# Shaping a nanobody against a response regulator

The target is a response regulator transcription factor from a Chloroflexota bacterium, possibly just one domain of it.

Target sequence: MPQANYLLVSQNDALGQVLGHALNARWANLSTAQNSDEAFRYLERDQVEAIFVDARDVSECKPLRSRWRGPIVLLFNGDTKSAALRGYQIGADLALAIPCDSRELVARVRALTRRIALQPS

Starting nanobody: QVQLQESGGGLVQPGGSLRLSCSASGSNFVLLDAGWYRQALGKQRELVANIRRYGGGNYIDSVKGRFTISRDNAKNMVYLQMNSLKPEDTAVYFCNAEVALFGPRLTYEDYWGQGTQVTVSS

In silico complex, binder last:
């Protein structure tokens, strides 16, 4: 089974390391970029299932959304709630509070994909 | 508190078109994933189409090429353009959306509209 590939846009190396370790336990690979320009260079070579954006870099959502149509997920903590609202306004499909369980993270990101319910609730 | 309200249903002839609208109202909210479900008389409610906040639409096979889901995030609107309608499309159509609520903490809840009747006369 191919591993899921994710890309984190963040200038915080510690976030990349922590998230990368957590995702490896879920058979998911995380690459990192410091900004949207680096992210686009990565996307020229590889496909990803979703892009995570550090709430401290919320402004990167706009250029990312303008050129990439996949899911964008903003990662915020308690101090950056206003970045979640702004992220939703400029291109984020979902904002998730961190720290969180990596199982829940992957489940929420996968729920952004197409939903075809055989038995509607 | 958020409320979803559908409009645009009605009676049409086979081959006709209708445009359904779903308007979200309330305070301190953001619409996330949204979709349209339908329920024909005596049947279970089924997903018809859904759409991410910033993505393209997904459809069940029976409506692909005929129906188009779209949204306007600034207006908190979700739409379903239904073309080439068939009698089997007759159903009550419901809007559904996950909503981010910006209260003391950020929470996520599902909301449903009341439904709008679409009837395609044979």
């Amino acid at each position: 089974m191919p591993q899921a590939n994710y890309l984190l846009v963040s200038q915080n190396d510690a976030l990349g390391q922590v998230l990368g370790h957590a995702l490896n336990a879920r058979w998911a690979n995380l690459s990192t970029a410091q900004n949207s320009d680096e992210a686009f260079r990565y996307l020229e070579r590889d496909q990803v299932e979703a892009i995570f954006v550090d709430a401290r870099d919320v402004s990167e959502c706009k250029p990312l959304r303008s050129r990439w149509r996949g899911p964008i997920v903003l990662l915020f903590n308690g101090d950056t709630k206003s970045a979640a609202l702004r992220g939703y306004q400029i291109g984020a499909d979902l904002a998730l509070a961190i720290p969180c369980d990596s199982r829940e993270l992957v489940a929420r990101v996968r729920a952004l994909t197409r939903r075809i319910a055989l038995q509607p609730s | 508190q958020v409320q979803l309200q559908e409009s645009g249903g009605g009676l049409v002839q086979p081959g006709g078109s209708l445009r359904l609208s779903c308007s979200a109202s309330g305070s301190n909210f953001v619409l996330l994933d949204a979709g349209w479900y339908r329920q024909a008389l005596g049947k279970q409610r089924e997903l018809v189409a859904n759409i991410r906040r910033y993505g393209g639409g997904n459809y069940i096979d029976s409506v692909k090429g005929r129906f188009t889901i779209s949204r306007d995030n600034a207006k908190n609107m979700v739409y379903l353009q239904m073309n080439s309608l068939k009698p089997e499309d007759t159903a009550v159509y419901f809007c559904n959306a996950e909503v981010a609520l910006f209260g003391p903490r950020l929470t996520y809840e599902d909301y449903w509209g009341q439904g709008t009747q679409v009837t395609v006369s044979s």

The site spans helices bearing target K81, Y88 and R108, strands bearing target F76 and A95, and loops bearing target D93 and I116. Residues not marked "target" belong to the nanobody.

All structures and effects on binding here are computed rather than measured. Each variant is built on and compared with the template, the best design so far, which changes only where stated.

## CDR2 and CDR3

Q: R53 lies against target Y88 and hydrogen-bonds to its backbone, while Y108 touches target L94 and bonds to the target A95 backbone. Does R53F with Y108W outperform the template?

A: No, it is predicted to underperform badly. No reliable binding arrangement emerges, and either substitution could be responsible.

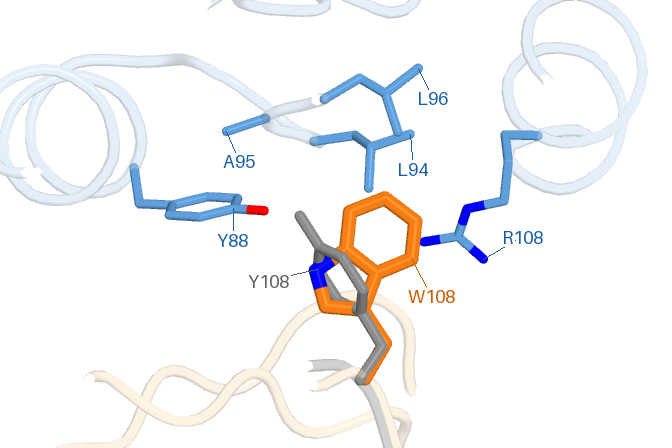
Y108W is overlaid on the template's pose near target L94 and A95, with the old side chain gray, the new orange and target residues blue. In every panel, a dashed line is a polar contact in that particular model; some don't hold up in repeat predictions, and the text doesn't count them.

Q: The G103 backbone hydrogen-bonds to target K81, which P104 only grazes. What is the expected effect of G103A with P104S?

A: Binding is expected to improve, and this variant becomes the template. The backbone bond to target K81 passes to S104, while A103 hardly reaches it. Removing proline may free the loop, but neither substitution is isolated.

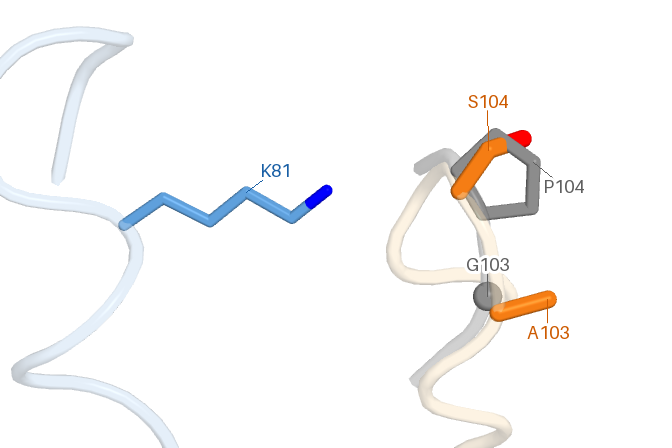
G103A and P104S appear beside target K81.

Q: R53 rests on target Y88. Y54 nestles among target R65, Y88, G91 and A92, with backbone-mediated hydrogen bonds to target Y88, Q89 and D93. Should we expect R53S with Y54H to boost binding?

A: No, expect a steep decline. The nanobody's placement becomes uncertain, perhaps because smaller side chains underfill this patch.

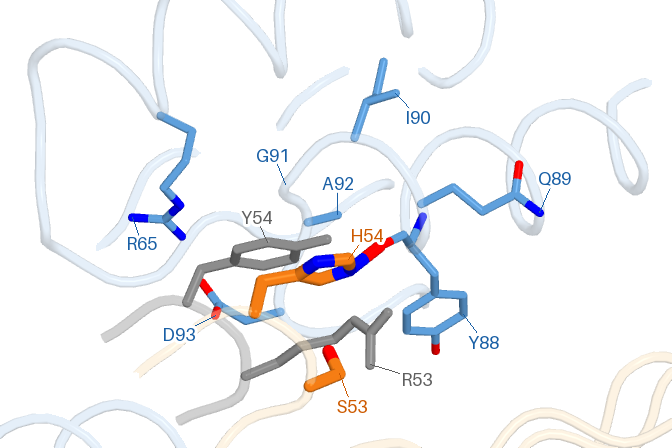
R53S and Y54H are shown with target R65, Y88 and D93.

Q: R52 forms a salt bridge with target D93, touches target P71 and L112, and bonds to the backbones of target R69 and G70, although positive target R65 is close. Does R52Y outperform the template?

A: No, predicted binding is far poorer, with no dependable complex. Losing the salt bridge probably outweighs any relief from repulsion.

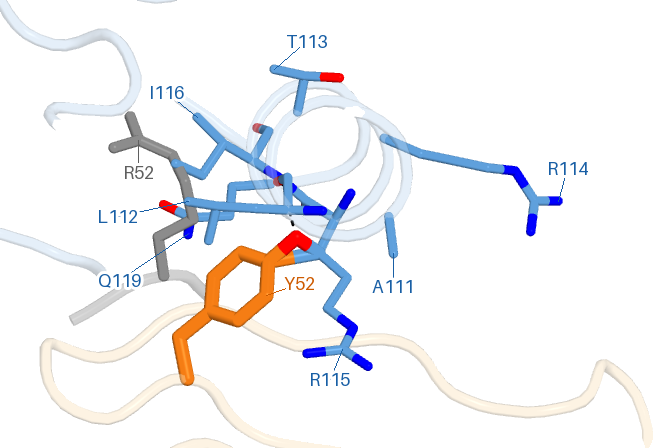
R52Y is shown with target L112, R115 and I116.

Q: A100 sits against target Y88, and D110 has no lasting target contact. What should A100K with D110N do to binding?

A: It is expected to diminish greatly. The geometry is unresolved, though lysine may be too long for alanine's space.

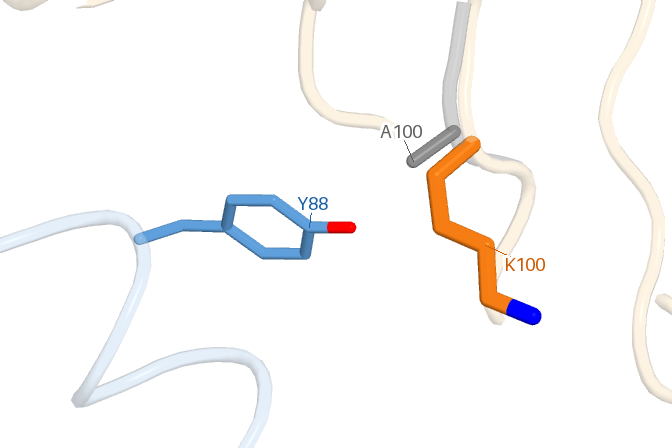
A100K appears beside target Y88.

Q: N50 brushes target I116, while Y59 makes no consistent contact. Should we expect a boost from N50L with Y59S?

A: No, expect a decline. Neither new residue holds the target, and the nanobody shifts. R52 trades packing on target P71 and D93 for target I116, while D33 meets target R115 and F102 meets target K81. The replaced residues may help position CDR2.

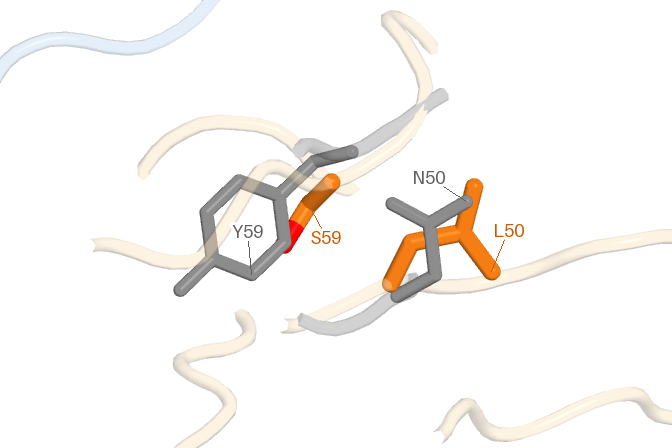
N50L and Y59S are shown with the template overlaid on the variant's pose.

Q: Y54 fills the patch between target R65 and Y88, while N96 has no stable target partner. Does Y54R with N96F outperform the template?

A: No, it is predicted to fall far short and cannot be placed reliably. Arginine may both sacrifice aromatic packing and repel target R65.

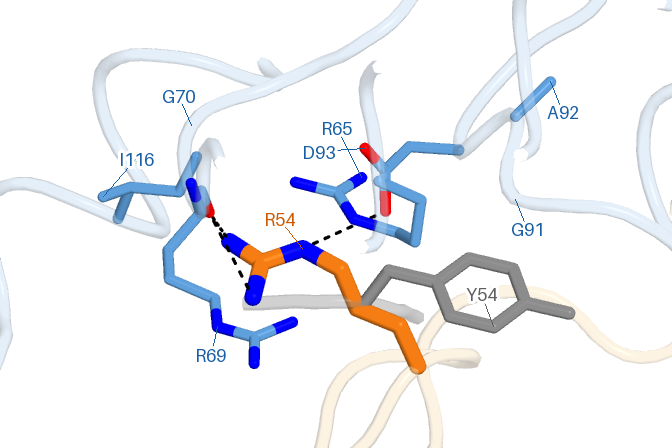
Y54R is shown with target R65, G91 and D93.

Q: Return to R52, the partner of target D93. What is the expected effect of R52H?

A: Binding is expected to weaken sharply, and no convincing arrangement appears. Histidine, like tyrosine, lacks arginine's reach and dependable positive charge, which could explain both results.

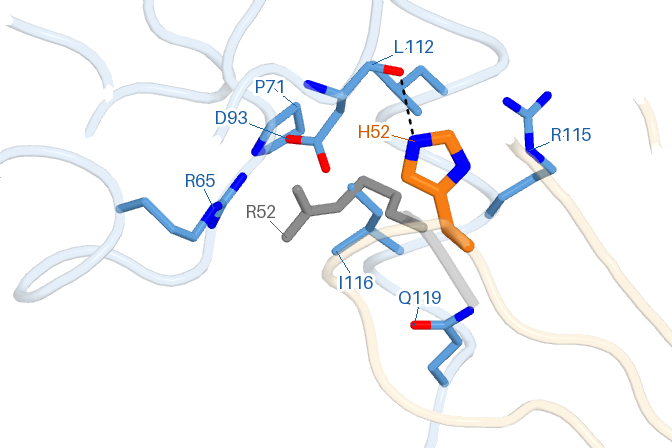
R52H is shown with target P71, D93 and L112.

Q: Y54 lies against target Y88, and in this template Y108 hydrogen-bonds to target Y88 and the target A95 backbone. Should Y54D with Y108D boost binding?

A: No, expect a large drop, with the complex left uncertain. Burying aspartate is costly, and target D93 may repel D54.

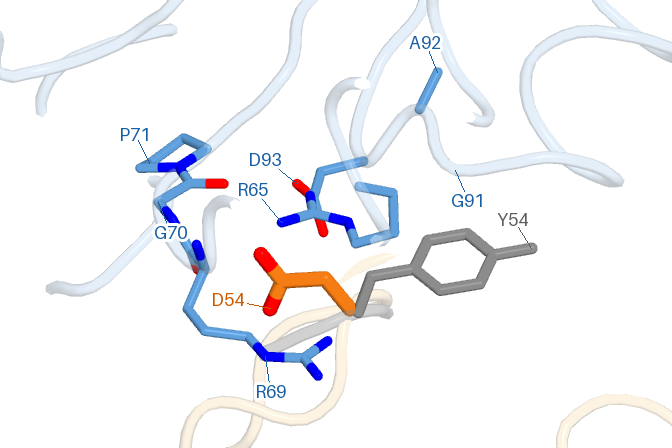
Y54D is overlaid on the template's pose near target R65, A92 and D93.

Q: R53 holds target Y88, while R105 skims target K81. Does R53G with R105D outperform the template?

A: No, it is predicted to do much worse. No trustworthy placement results; glycine may cost packing and loosen CDR2, though R105D could contribute.

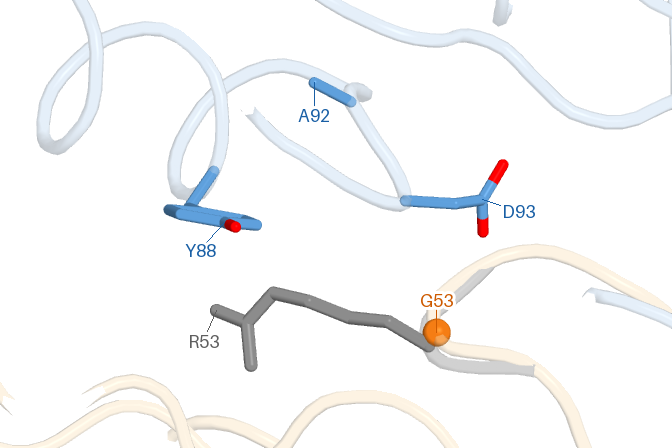
R53G is overlaid on the template's pose near target Y88, A92 and D93.

## CDR1 and its neighbouring loops

Q: D33 just reaches target L112, and R53 leans on target Y88. What should we expect from D33P with R53S?

A: Greatly diminished predicted binding, without a clear docking arrangement. Every variant replacing R53 fares badly, suggesting that it matters, although each carries a second substitution.

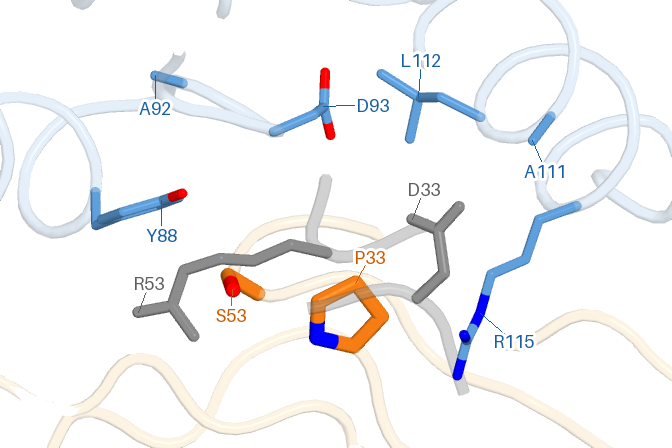
D33P and R53S are shown with target Y88, D93 and L112.

Q: N58 has no persistent contact here, whereas E98 forms a salt bridge with target R108. Is a boost likely from N58Q with E98A?

A: No, expect a severe decline. The modelled complex is unreliable, plausibly because alanine cannot keep that charge pair.

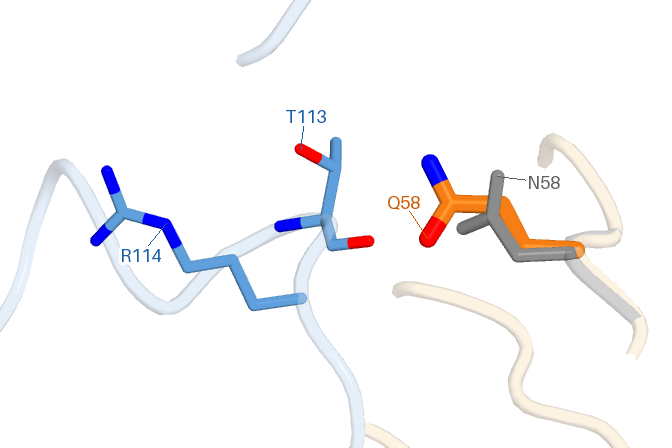
N58Q is overlaid on the template's pose near target T113 and R114.

Q: V30 rests against target Y88. Does V30M outperform the template?

A: No, it is predicted to underperform. M30 reaches target L85 and Q89 instead and the nanobody shifts, so R52 loses packing with target D93, and Y54 with target Y88. The longer side chain seems to displace CDR2.

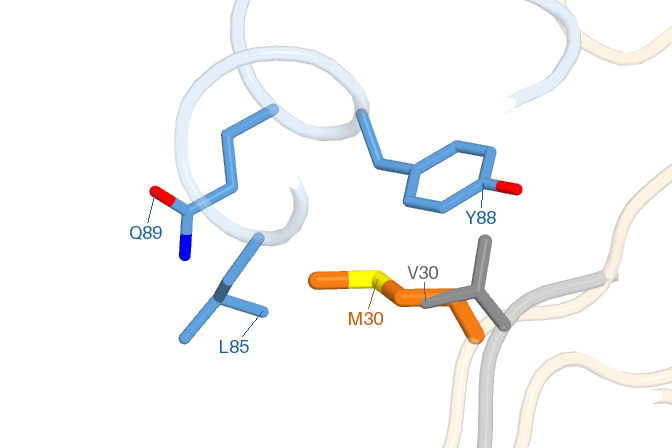
V30M is shown with target L85, Y88 and Q89.

Q: D33 grazes target L112, as A103 does target K81. What is the expected effect of D33S with A103G?

A: Binding is expected to strengthen, giving a new template that retains S104. The restored G103 regains its backbone bond to target K81, while S33 still only brushes target L112. That bond or the removal of a charge may help, but their effects are not separated.

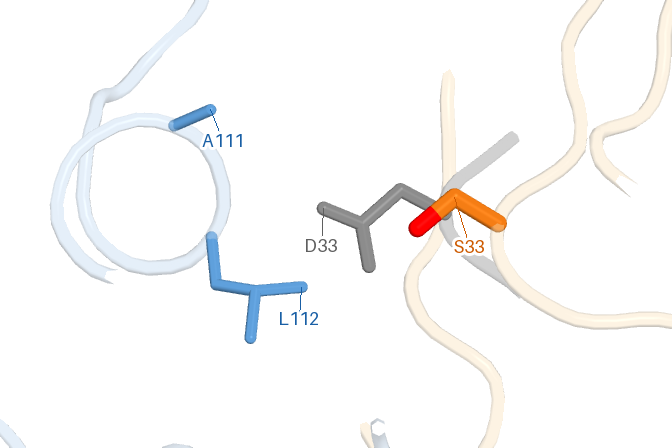
D33S appears beside target A111 and L112.

## CDR3 beside the target's strands

Q: L106 lies against target F76. Should we expect L106Y to boost binding?

A: Yes, a large boost is predicted, and this variant becomes the template. Y106 keeps target F76, adds packing on target A95, and hydrogen-bonds to target Y88 and the target A95 backbone. Y108 gives up its bond to target Y88 and settles against target R108. Tyrosine apparently suits a greasy patch edged with polar groups.

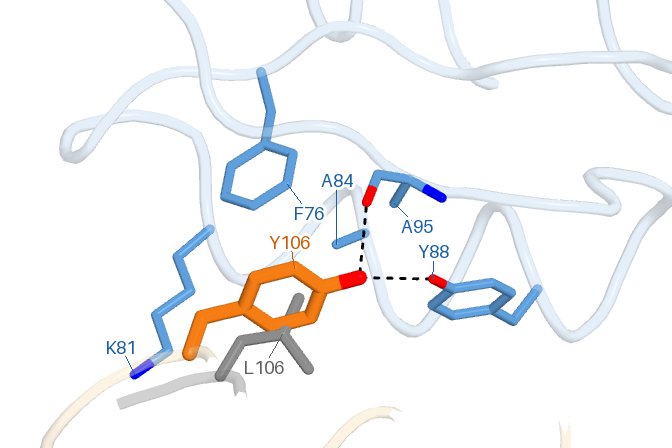
L106Y is shown with target F76, Y88 and A95.

Q: N58 now touches target I116, and Y106 engages target F76, Y88 and A95. Does N58I with Y106P outperform the template?

A: No, predicted binding falls. I58 retains target I116, but P106 keeps only target F76. A100 also loses target Y88, and F102 loses target A84. The missing tyrosine contacts are a likely cause.

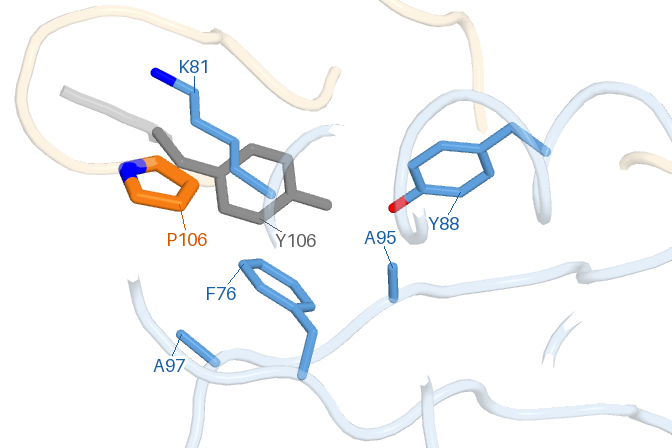
Y106P is shown with target F76, Y88 and A95.

Q: Y106 offers its ring to target F76 and hydrogen bonds to target Y88 and A95. What should Y106F, which removes just the hydroxyl, do?

A: Binding is expected to diminish greatly. F106 touches target F76, K81 and A84 without hydrogen bonding, while F102 loses target A84 and Y108 loses target L94. The hydroxyl probably explains tyrosine's advantage, since leucine and proline also lack it. The contacts do not explain why this loss exceeds the proline variant's.

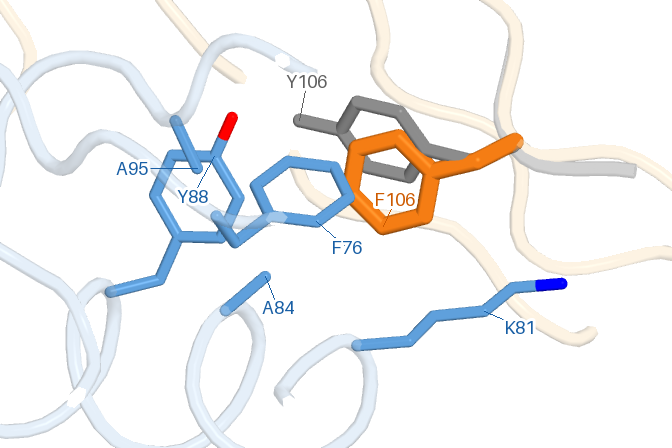
Y106F is shown with target F76, K81, A84 and Y88.

## The whole interface

The best design carries D33S, P104S and L106Y. It is confidently modelled and predicted to bind far better than the start.

Final sequence: QVQLQESGGGLVQPGGSLRLSCSASGSNFVLLSAGWYRQALGKQRELVANIRRYGGGNYIDSVKGRFTISRDNAKNMVYLQMNSLKPEDTAVYFCNAEVALFGSRYTYEDYWGQGTQVTVSS

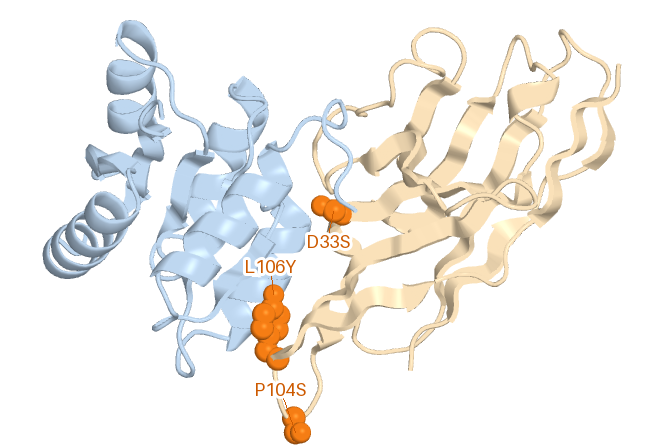
The final complex shows the target in pale blue and the nanobody in pale orange, with D33S, P104S and L106Y as orange spheres.

The predictions favor surrounding target Y88 with V30, L32, R53, Y54, A100 and F102, with side chains kept compact at 30 and probably 100. They favor arginine at 52 opposite target D93, and tyrosine at 106 to combine packing with hydrogen bonding. Less directly, paired substitutions support an acid at 98 facing target R108, arginine at 53, tyrosines at 54 and 108, serine at 33, and glycine and serine at 103 and 104 beside target K81.

They disfavor removing the salt bridges or the Y106 hydroxyl, putting charge at packing positions 54, 100 and 108, and assuming that residues such as N50 and Y59 are free to change because they make little or no contact with the target.